Biochemist: The target is a SET domain-containing protein from Dinophyceae.

Target sequence: MAKGVHLVRSAAMKKQKQQSLKRSKPSDVQVRESTLRGAGNGLFAVSDFARGTLLPVPYKGRQLTLAQFKQLKDFRWCFQVQEGNCWAVDGKMLKVGNPLRWVNGARSPSQLRRVNVVGIKLEDGKAWYVTTKPVTAGSEFIIDYGPGYWKAYDEHWAKPERLRLKVKNLREALRAAQAKKGTAKKQEQLQEMLEDALDELDNSL

Starting minibinder: MPKKLSELSEPEQANIAFIVYEKVQEAREKNGVKPMTDEETDKFGEELLKLPVDDIVKNLDTLVQEYVKR

Modelled complex:
Amino acid sequence: MAKGVHLVRSAAMKKQKQQSLKRSKPSDVQVRESTLRGAGNGLFAVSDFARGTLLPVPYKGRQLTLAQFKQLKDFRWCFQVQEGNCWAVDGKMLKVGNPLRWVNGARSPSQLRRVNVVGIKLEDGKAWYVTTKPVTAGSEFIIDYGPGYWKAYDEHWAKPERLRLKVKNLREALRAAQAKKGTAKKQEQLQEMLEDALDELDNSL
Amino acid sequence: MPKKLSELSEPEQANIAFIVYEKVQEAREKNGVKPMTDEETDKFGEELLKLPVDDIVKNLDTLVQEYVKR
């Protein structure tokens, strides 16, 4: 089962249509606290963006083969490109020169109504974000990652992280019970719970 | 004690870096130098994060020219 990545909308936009897209600069965007609850930071327009405006740079980061992507623990920053040997671009570490890594995805119906950019693949073989409606200065850029991303996020990121926390907490509880010379029954119960959580974690990876 | 760029909040780090990056790419274009590759941009970002903010501001033109020559 493939890990979640951002969708690439168009594999081949005509060169003439691509040349009609407006351009923007890194100074036209800024990072601020997201308007989406729990999303951390987001990317905002500093100036007005007309519909059909490219955000300042393509989605940048470390290019990953499929094999490398499958080994990646934190795939939340990956954008699927499918260009040559590159399966995905991991933007997690590239904070400079990749404003697009800061663009948050809509999940709820009310958030989806706020979507104002879409990912497209241009002839340079790279994924760009383009505005689908006018975006006024001060507004947050919001993209639709797609239901496939959120399904993979839930199955491959959120669930394993919850299980890792459960394992951590059970190990701490077992150490505390052993340190206090707790009953053998309690220690056995915690050990069984830990073994079950470890099995579940292994099955989720 | 002068703060490094890495010691600022993430928004401040990113927003300062976007401006420096823009100036580097504009200067490279004016001098007929290819845009930085993704790998060069990643290294640029790591190096920038280690610098004191005051030094970035004070030495901006020199800093930009160092990345034009690479």
């Amino acid at each position: 089962m493939a890990k979640g990545v951002h969708l690439v909308r168009s594999a081949a936009m005509k060169k003439q249509k691509q040349q009609s897209l407006k351009r923007s600069k890194p100074s036209d965007v800024q990072v601020r606290e997201s308007t989406l609850r729990g999303a951390g930071n987001g990317l905002f327009a500093v100036s007005d963006f007309a519909r059909g405006t490219l955000l300042p740079v393509p989605y940048k980061g470390r290019q990953l083969t499929l094999a490398q992507f499958k080994q990646l623990k934190d795939f939340r920053w990956c954008f699927q490109v499918q260009e040559g040997n590159c399966w995905a671009v991991d933007g997690k570490m590239l904070k400079v020169g990749n404003p697009l890594r800061w663009v948050n995805g809509a999940r709820s119906p009310s958030q989806l109504r706020r979507v104002n950019v879409v990912g497209i693949k241009l002839e340079d073989g790279k994924a760009w974000y383009v505005t689908t409606k006018p975006v006024t200065a001060g507004s947050e850029f919001i993209i639709d990652y797609g239901p496939g991303y959120w399904k993979a996020y839930d199955e491959h990121w959120a669930k394993p992280e919850r299980l890792r926390l459960k394992v951590k907490n059970l190990r701490e509880a077992l150490r505390a019970a052993q340190a206090k010379k707790g009953t053998a029954k309690k220690q056995e119960q915690l050990q069984e719970m830990l073994e079950d959580a470890l099995d579940e974690l292994d099955n989720s990876l | 004690m002068p703060k490094k760029l890495s010691e600022l909040s993430e928004p401040e780090q990113a927003n300062i870096a976007f401006i420096v990056y823009e100036k580097v790419q504009e200067a490279r274009e004016k001098n007929g130098v290819k845009p930085m590759t993704d790998e060069e941009t990643d290294k640029f970002g790591e190096e920038l994060l280690k610098l004191p903010v005051d030094d970035i501001v004070k030495n901006l033109d020199t800093l930009v020219q160092e990345y034009v020559k690479r």

Structural biologist: However plausible, the structures and binding effects discussed here are computed predictions, not measurements.

Biochemist: The first trial makes Y21F and E22L in the binder's first helix. Y21 hydrogen-bonds to target K60, and E22 to target S27. True or false: predicted binding stays about equal?

Structural biologist: False; it is predicted to be far worse. Both new side chains touch the target, but neither can form those hydrogen bonds, which may explain the loss.

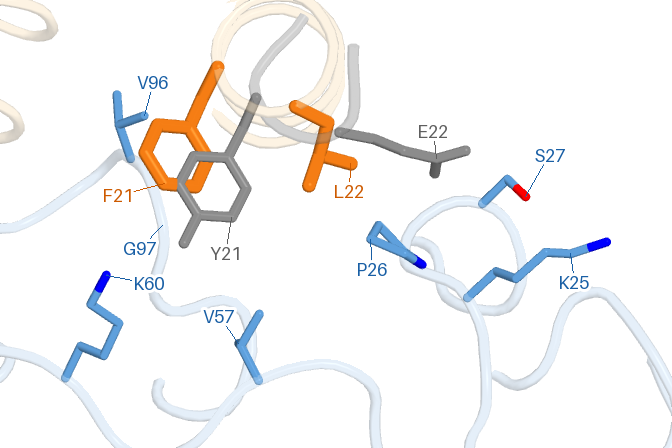
Y21F and E22L near target S27 and K60, with old side chains gray, new ones orange and target residues blue. In every panel, a dashed line is a polar contact in that particular model; the text follows the consensus of the predictions, so the two can differ.

Biochemist: Next come A14M and E22D. A14 sits against target V31 and W102, and E22 against target K25, P26 and S27. Do they compromise predicted binding?

Structural biologist: Yes, they do. M14 trades target V31 for K95, while D22 keeps only target P26. Either substitution could be responsible.

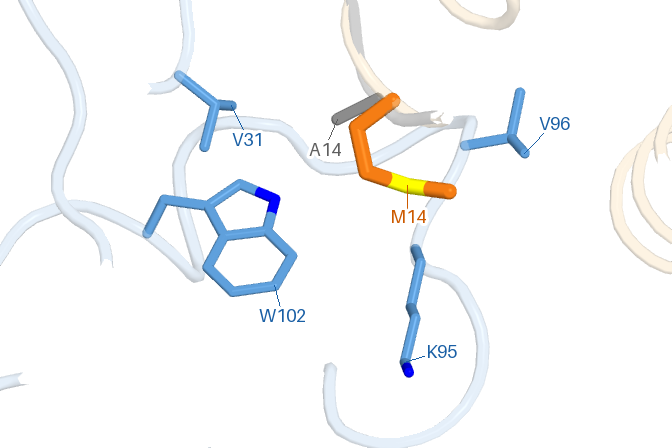
A14M near target V31, K95 and W102.

Biochemist: Binder N15 touches target Q30 and hydrogen-bonds to the target's V31 backbone. Could N15F tighten the modelled hold?

Structural biologist: No, the predicted hold is far looser, with no reliable placement of the binder. Phenylalanine lacks the amide that probably anchors this spot.

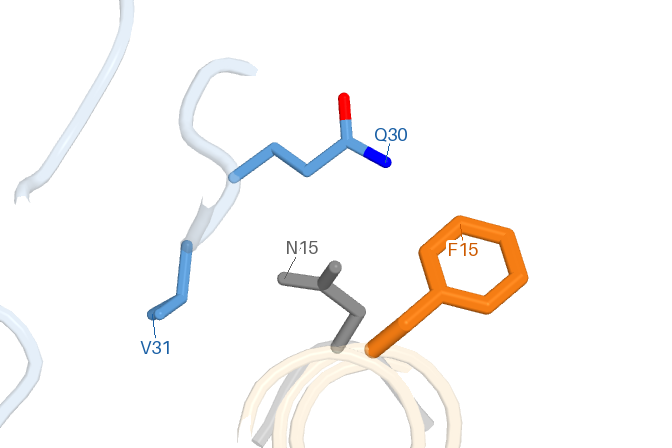
N15F near target Q30 and V31.

Biochemist: A17 rests on target V96, and E22 bonds to target S27. Would you expect A17G with E22R to help engagement?

Structural biologist: No, the pair is expected to hinder it. G17 hardly reaches target V96, and R22 retains only target P26. Glycine may also destabilize the helix, but the effects aren't separated.

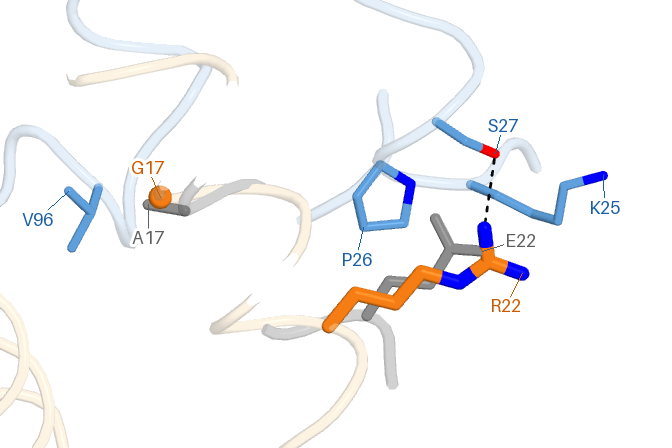
A17G and E22R near target P26, S27 and V96.

Biochemist: N15L replaces the binder's amide beside target Q30 and V31. Is it true that predicted binding matches the starting design?

Structural biologist: No, it comes out far worse, again without a trustworthy pose. Leucine is close to asparagine in size, so the missing hydrogen bond seems a likelier cause than bulk.

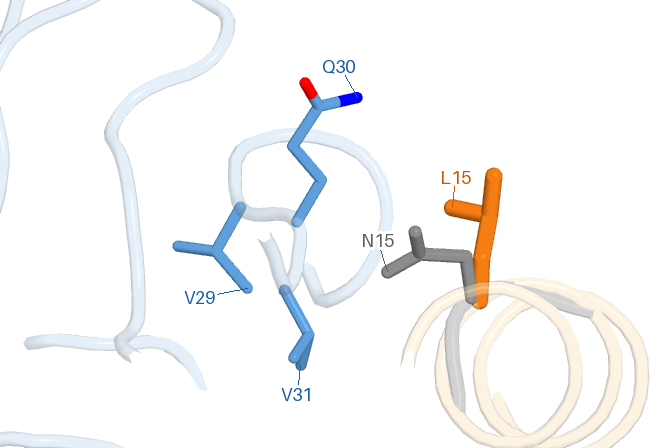
N15L, laid onto the earlier design's pose, near target V29, Q30 and V31.

Biochemist: T41, in the binder's second helix, only grazes target K60, L94, V96 and G97. Does T41M compromise modelled binding?

Structural biologist: No, it roughly matches the starting design, which we keep. Methionine settles against target V96 and G97, but that contact brings no evident benefit.

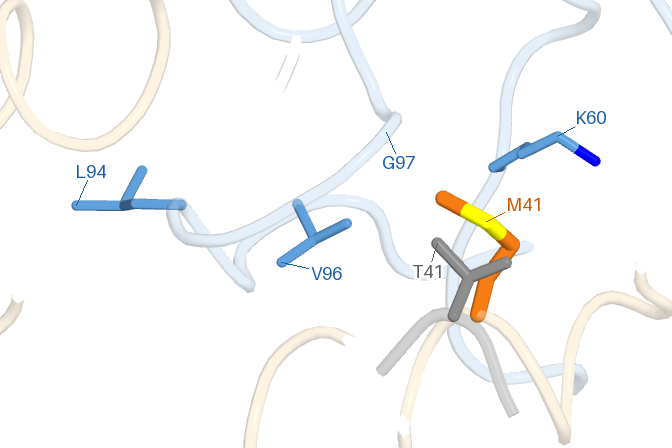
T41M near target K60, L94, V96 and G97.

Biochemist: Binder F18 nestles among target P26, V29, V31 and P99. Could F18R give a tighter predicted hold?

Structural biologist: No, a far looser one, and no dependable pose emerges. This nonpolar patch probably cannot compensate for burying a charge.

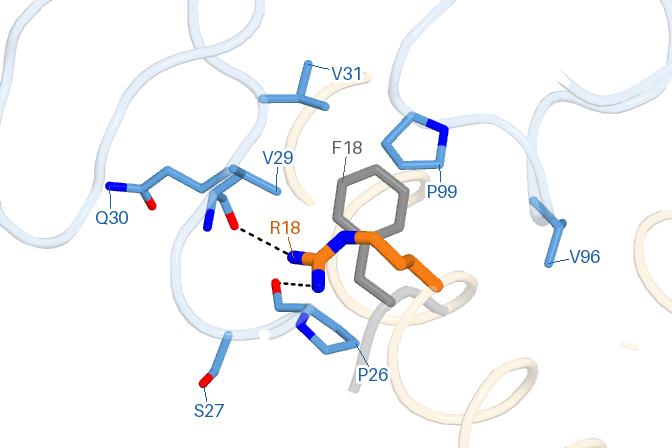
F18R near target P26, V29, V31 and P99.

Biochemist: Back to binder T41, which skims the target around K60. Would you expect T41Y to help?

Structural biologist: Yes, it is predicted to help, and this becomes the best design so far. Y41 lies against target K60, perhaps because a broad ring suits lysine's long hydrocarbon stem. Binder L49 also takes over from binder F44 against target V96.

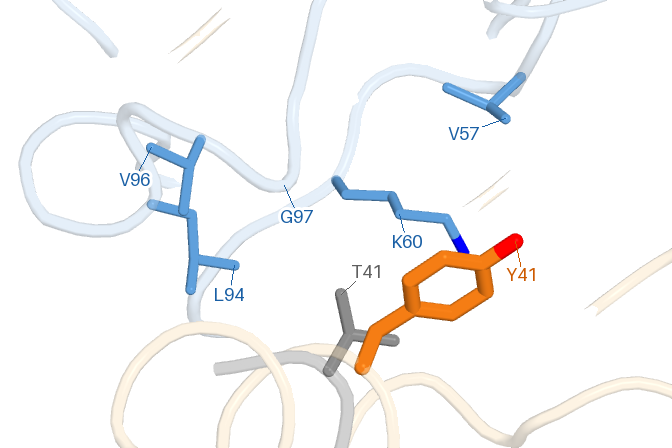
T41Y near target K60, V96 and G97.

Biochemist: With Y41 carried forward, take F18L and D38P. F18 covers the target's nonpolar patch, and D38 now forms salt bridges with target K60 and K126. True or false: predicted binding is about unchanged?

Structural biologist: False; it is far worse. L18 keeps the patch except target V31. P38 makes a backbone hydrogen bond to target K60 but cannot form salt bridges. The lost charge may matter, though neither substitution is isolated.

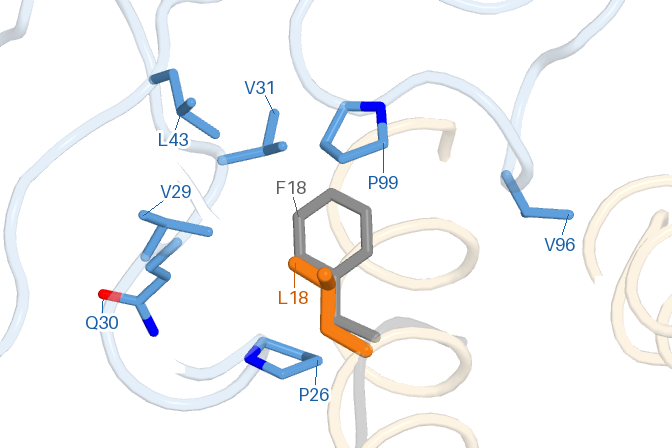
F18L near target P26, V29, V31 and P99.

Biochemist: F18 sits on that same patch, and Y21 on target G97. Do F18H and Y21I compromise predicted binding?

Structural biologist: No, they about match the best design so far and aren't kept. The pose shifts: H18 hydrogen-bonds to the target's P26 backbone, I21 makes little contact, and E22 loses its bonds to target S27. Gains and losses may cancel.

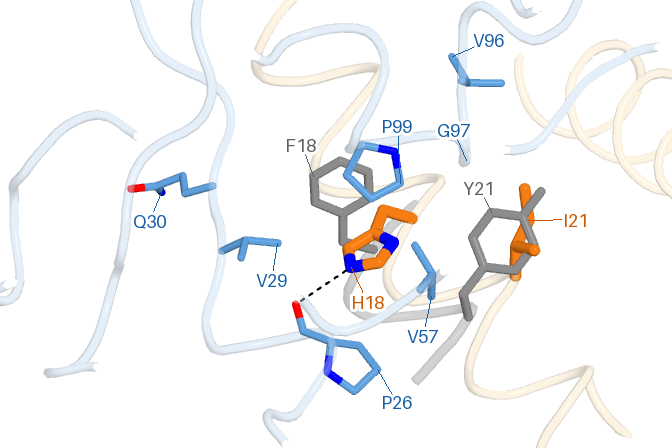
F18H and Y21I near target P26, G97 and P99.

Biochemist: Binder N15 and F18 both contact target V31. Could N15D with F18L tighten the modelled hold?

Structural biologist: No, it is far looser, and the binder's placement is uncertain. Aspartate, unlike asparagine, has no side-chain hydrogen-bond donor, a plausible cause given the other substitutions there.

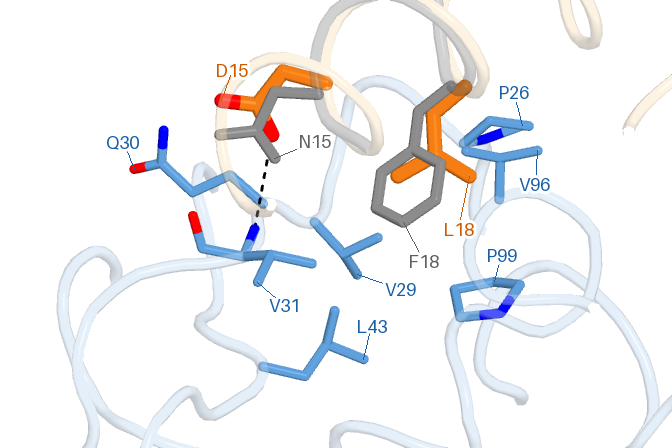
N15D and F18L near target P26, Q30 and V31.

Biochemist: Would you expect F18W to help, where phenylalanine meets target P26, V29, V31 and P99?

Structural biologist: No, it is predicted to hinder engagement greatly. W18 additionally reaches target Q30, L43 and W102 and bonds to the target's V96 backbone, so its contacts don't explain the result. Binder A14 loses target V31, which could reflect crowding.

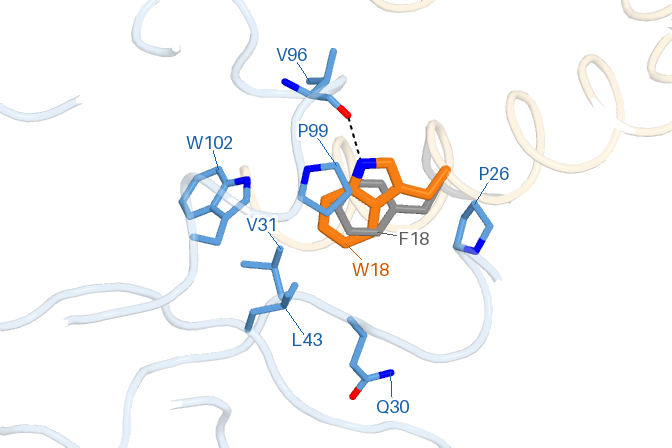
F18W near target L43, V96, P99 and W102.

Biochemist: N15 bonds to target V31, and D38 pairs with target K60 and K126. True or false: N15H with D38N leaves predicted binding about equal?

Structural biologist: False; it is far worse. H15 finds no stable contact, and N38 only brushes the target. Two polar anchors disappear together, and both losses may contribute.

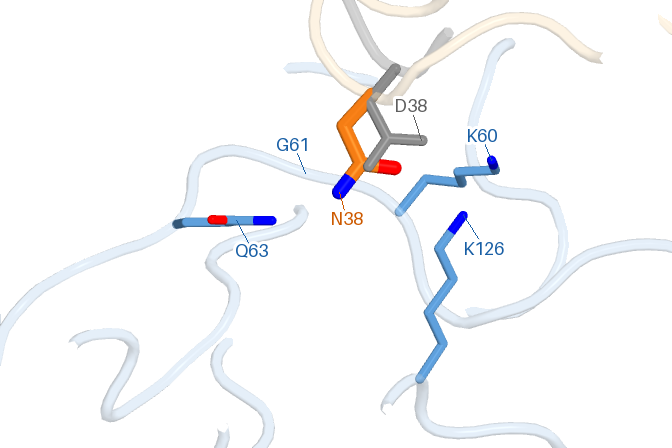
D38N near target K60, Q63 and K126.

Biochemist: Now F18L and Y21L, replacing the binder's rings on the nonpolar patch and on target G97. Do they compromise predicted binding?

Structural biologist: No, they improve it, and both join Y41 in the best design so far. L18 contacts target P26, V29 and P99, while L21 spans target P26 and G97. The leucines may fit around that proline better as a pair; neither earns the credit alone.

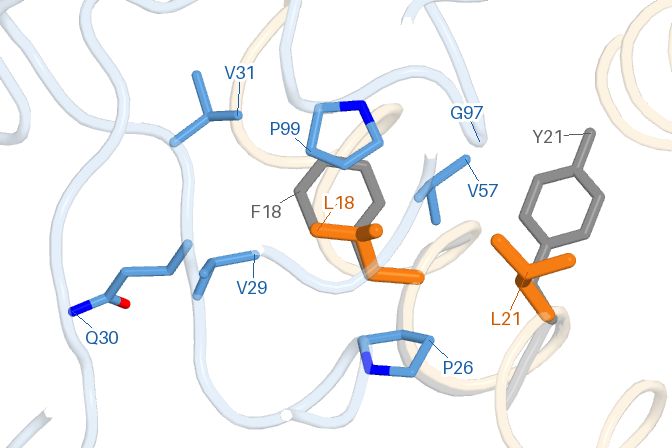
F18L and Y21L near target P26, V29, G97 and P99.

Biochemist: Binder Q25 scarcely meets target P26 and V57, while binder L49 leans on target V96. Could Q25K with L49D tighten the predicted hold?

Structural biologist: No, it becomes far looser. K25 gains a hydrogen bond to the target's P56 backbone, but D49 nearly loses target V96. Putting a charge beside that valine may outweigh the new bond.

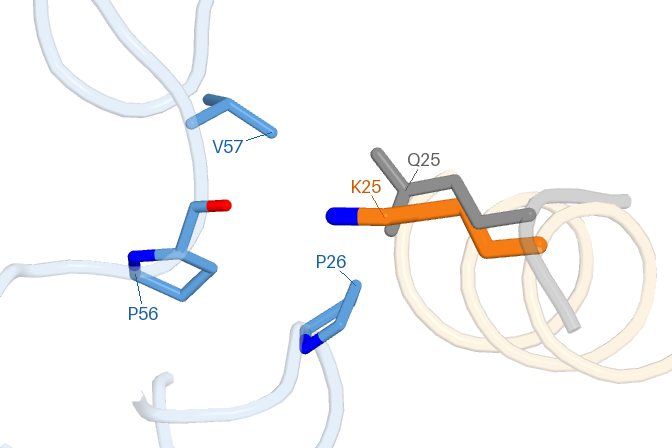
Q25K near target P26, P56 and V57.

Biochemist: E22 touches target K25 and P26 and bonds to both the backbone and side chain of target S27. Would you expect E22D alone to help?

Structural biologist: No, predicted engagement seems unaffected, so E22 stays. D22 keeps target P26 and one bond to target S27, apparently enough. That casts suspicion on A14M in the earlier pairing, although the surrounding design differed.

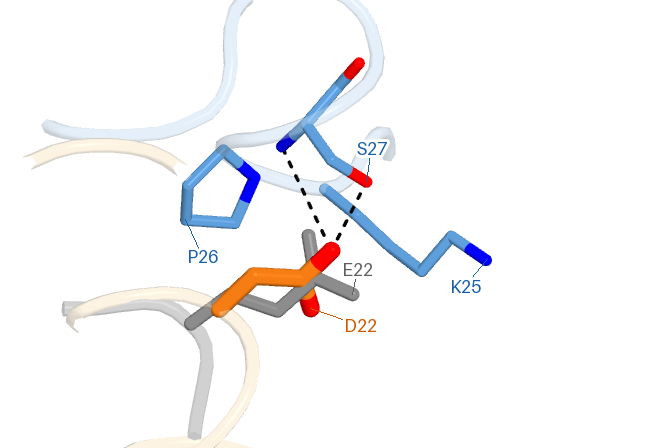
E22D near target K25, P26 and S27.

Biochemist: Binder P11 rests on target V31 and N41, and binder D38 engages target K60, K126 and Q63. True or false: P11E with D38A leaves modelled binding about equal?

Structural biologist: False; it is far worse. E11 loses target N41, A38 loses the salt bridges and hydrogen bond, and binder Y41 loses its contact with target G97. Either substitution could drive this.

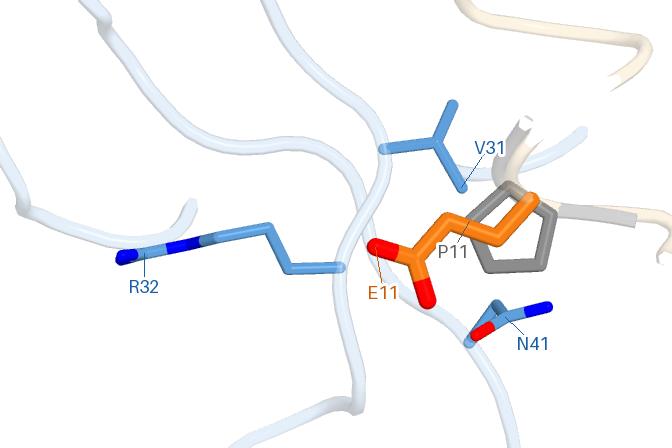
P11E near target V31, R32 and N41.

Biochemist: Which design is best overall?

Structural biologist: The one carrying F18L, Y21L and T41Y. It is predicted to bind far better than the start, with a confidently modelled interface.

Final sequence: MPKKLSELSEPEQANIALIVLEKVQEAREKNGVKPMTDEEYDKFGEELLKLPVDDIVKNLDTLVQEYVKR

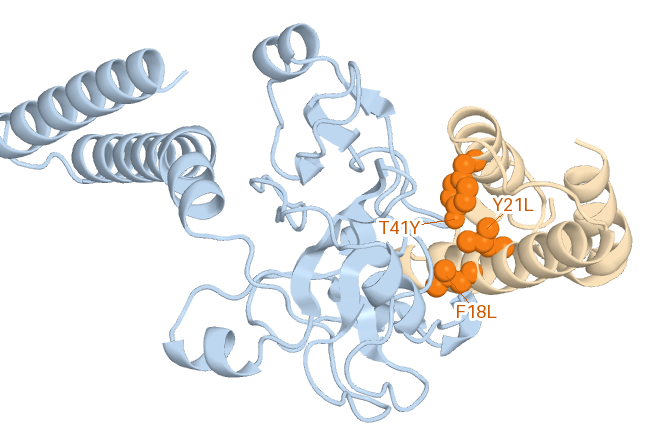
The final complex, with the target pale blue, the binder pale orange and the side chains changed by F18L, Y21L and T41Y as orange spheres.

Biochemist: What does this target want from a binder?

Structural biologist: On the binder's first helix, the predictions favor asparagine at 15, bonding to the target's V31 backbone, and leucines at 18 and 21 around target P26. Position 22 suits an acidic residue that reaches target S27. Binder E10 pairs with target K95, while compact P11, A14 and A17 lie against the target's valines.

On the second helix, they favor tyrosine at 41 against target K60 and G97. Aspartate at 38, by target K60 and K126, and leucine at 49, on target V96, also look worth keeping, though that evidence comes from paired substitutions.

They argue against replacing binder N15, putting arginine or tryptophan at 18, and probably against neutralizing 38 or charging 49. Extra contacts alone don't ensure better predicted binding; each side chain's size and polarity must suit its site.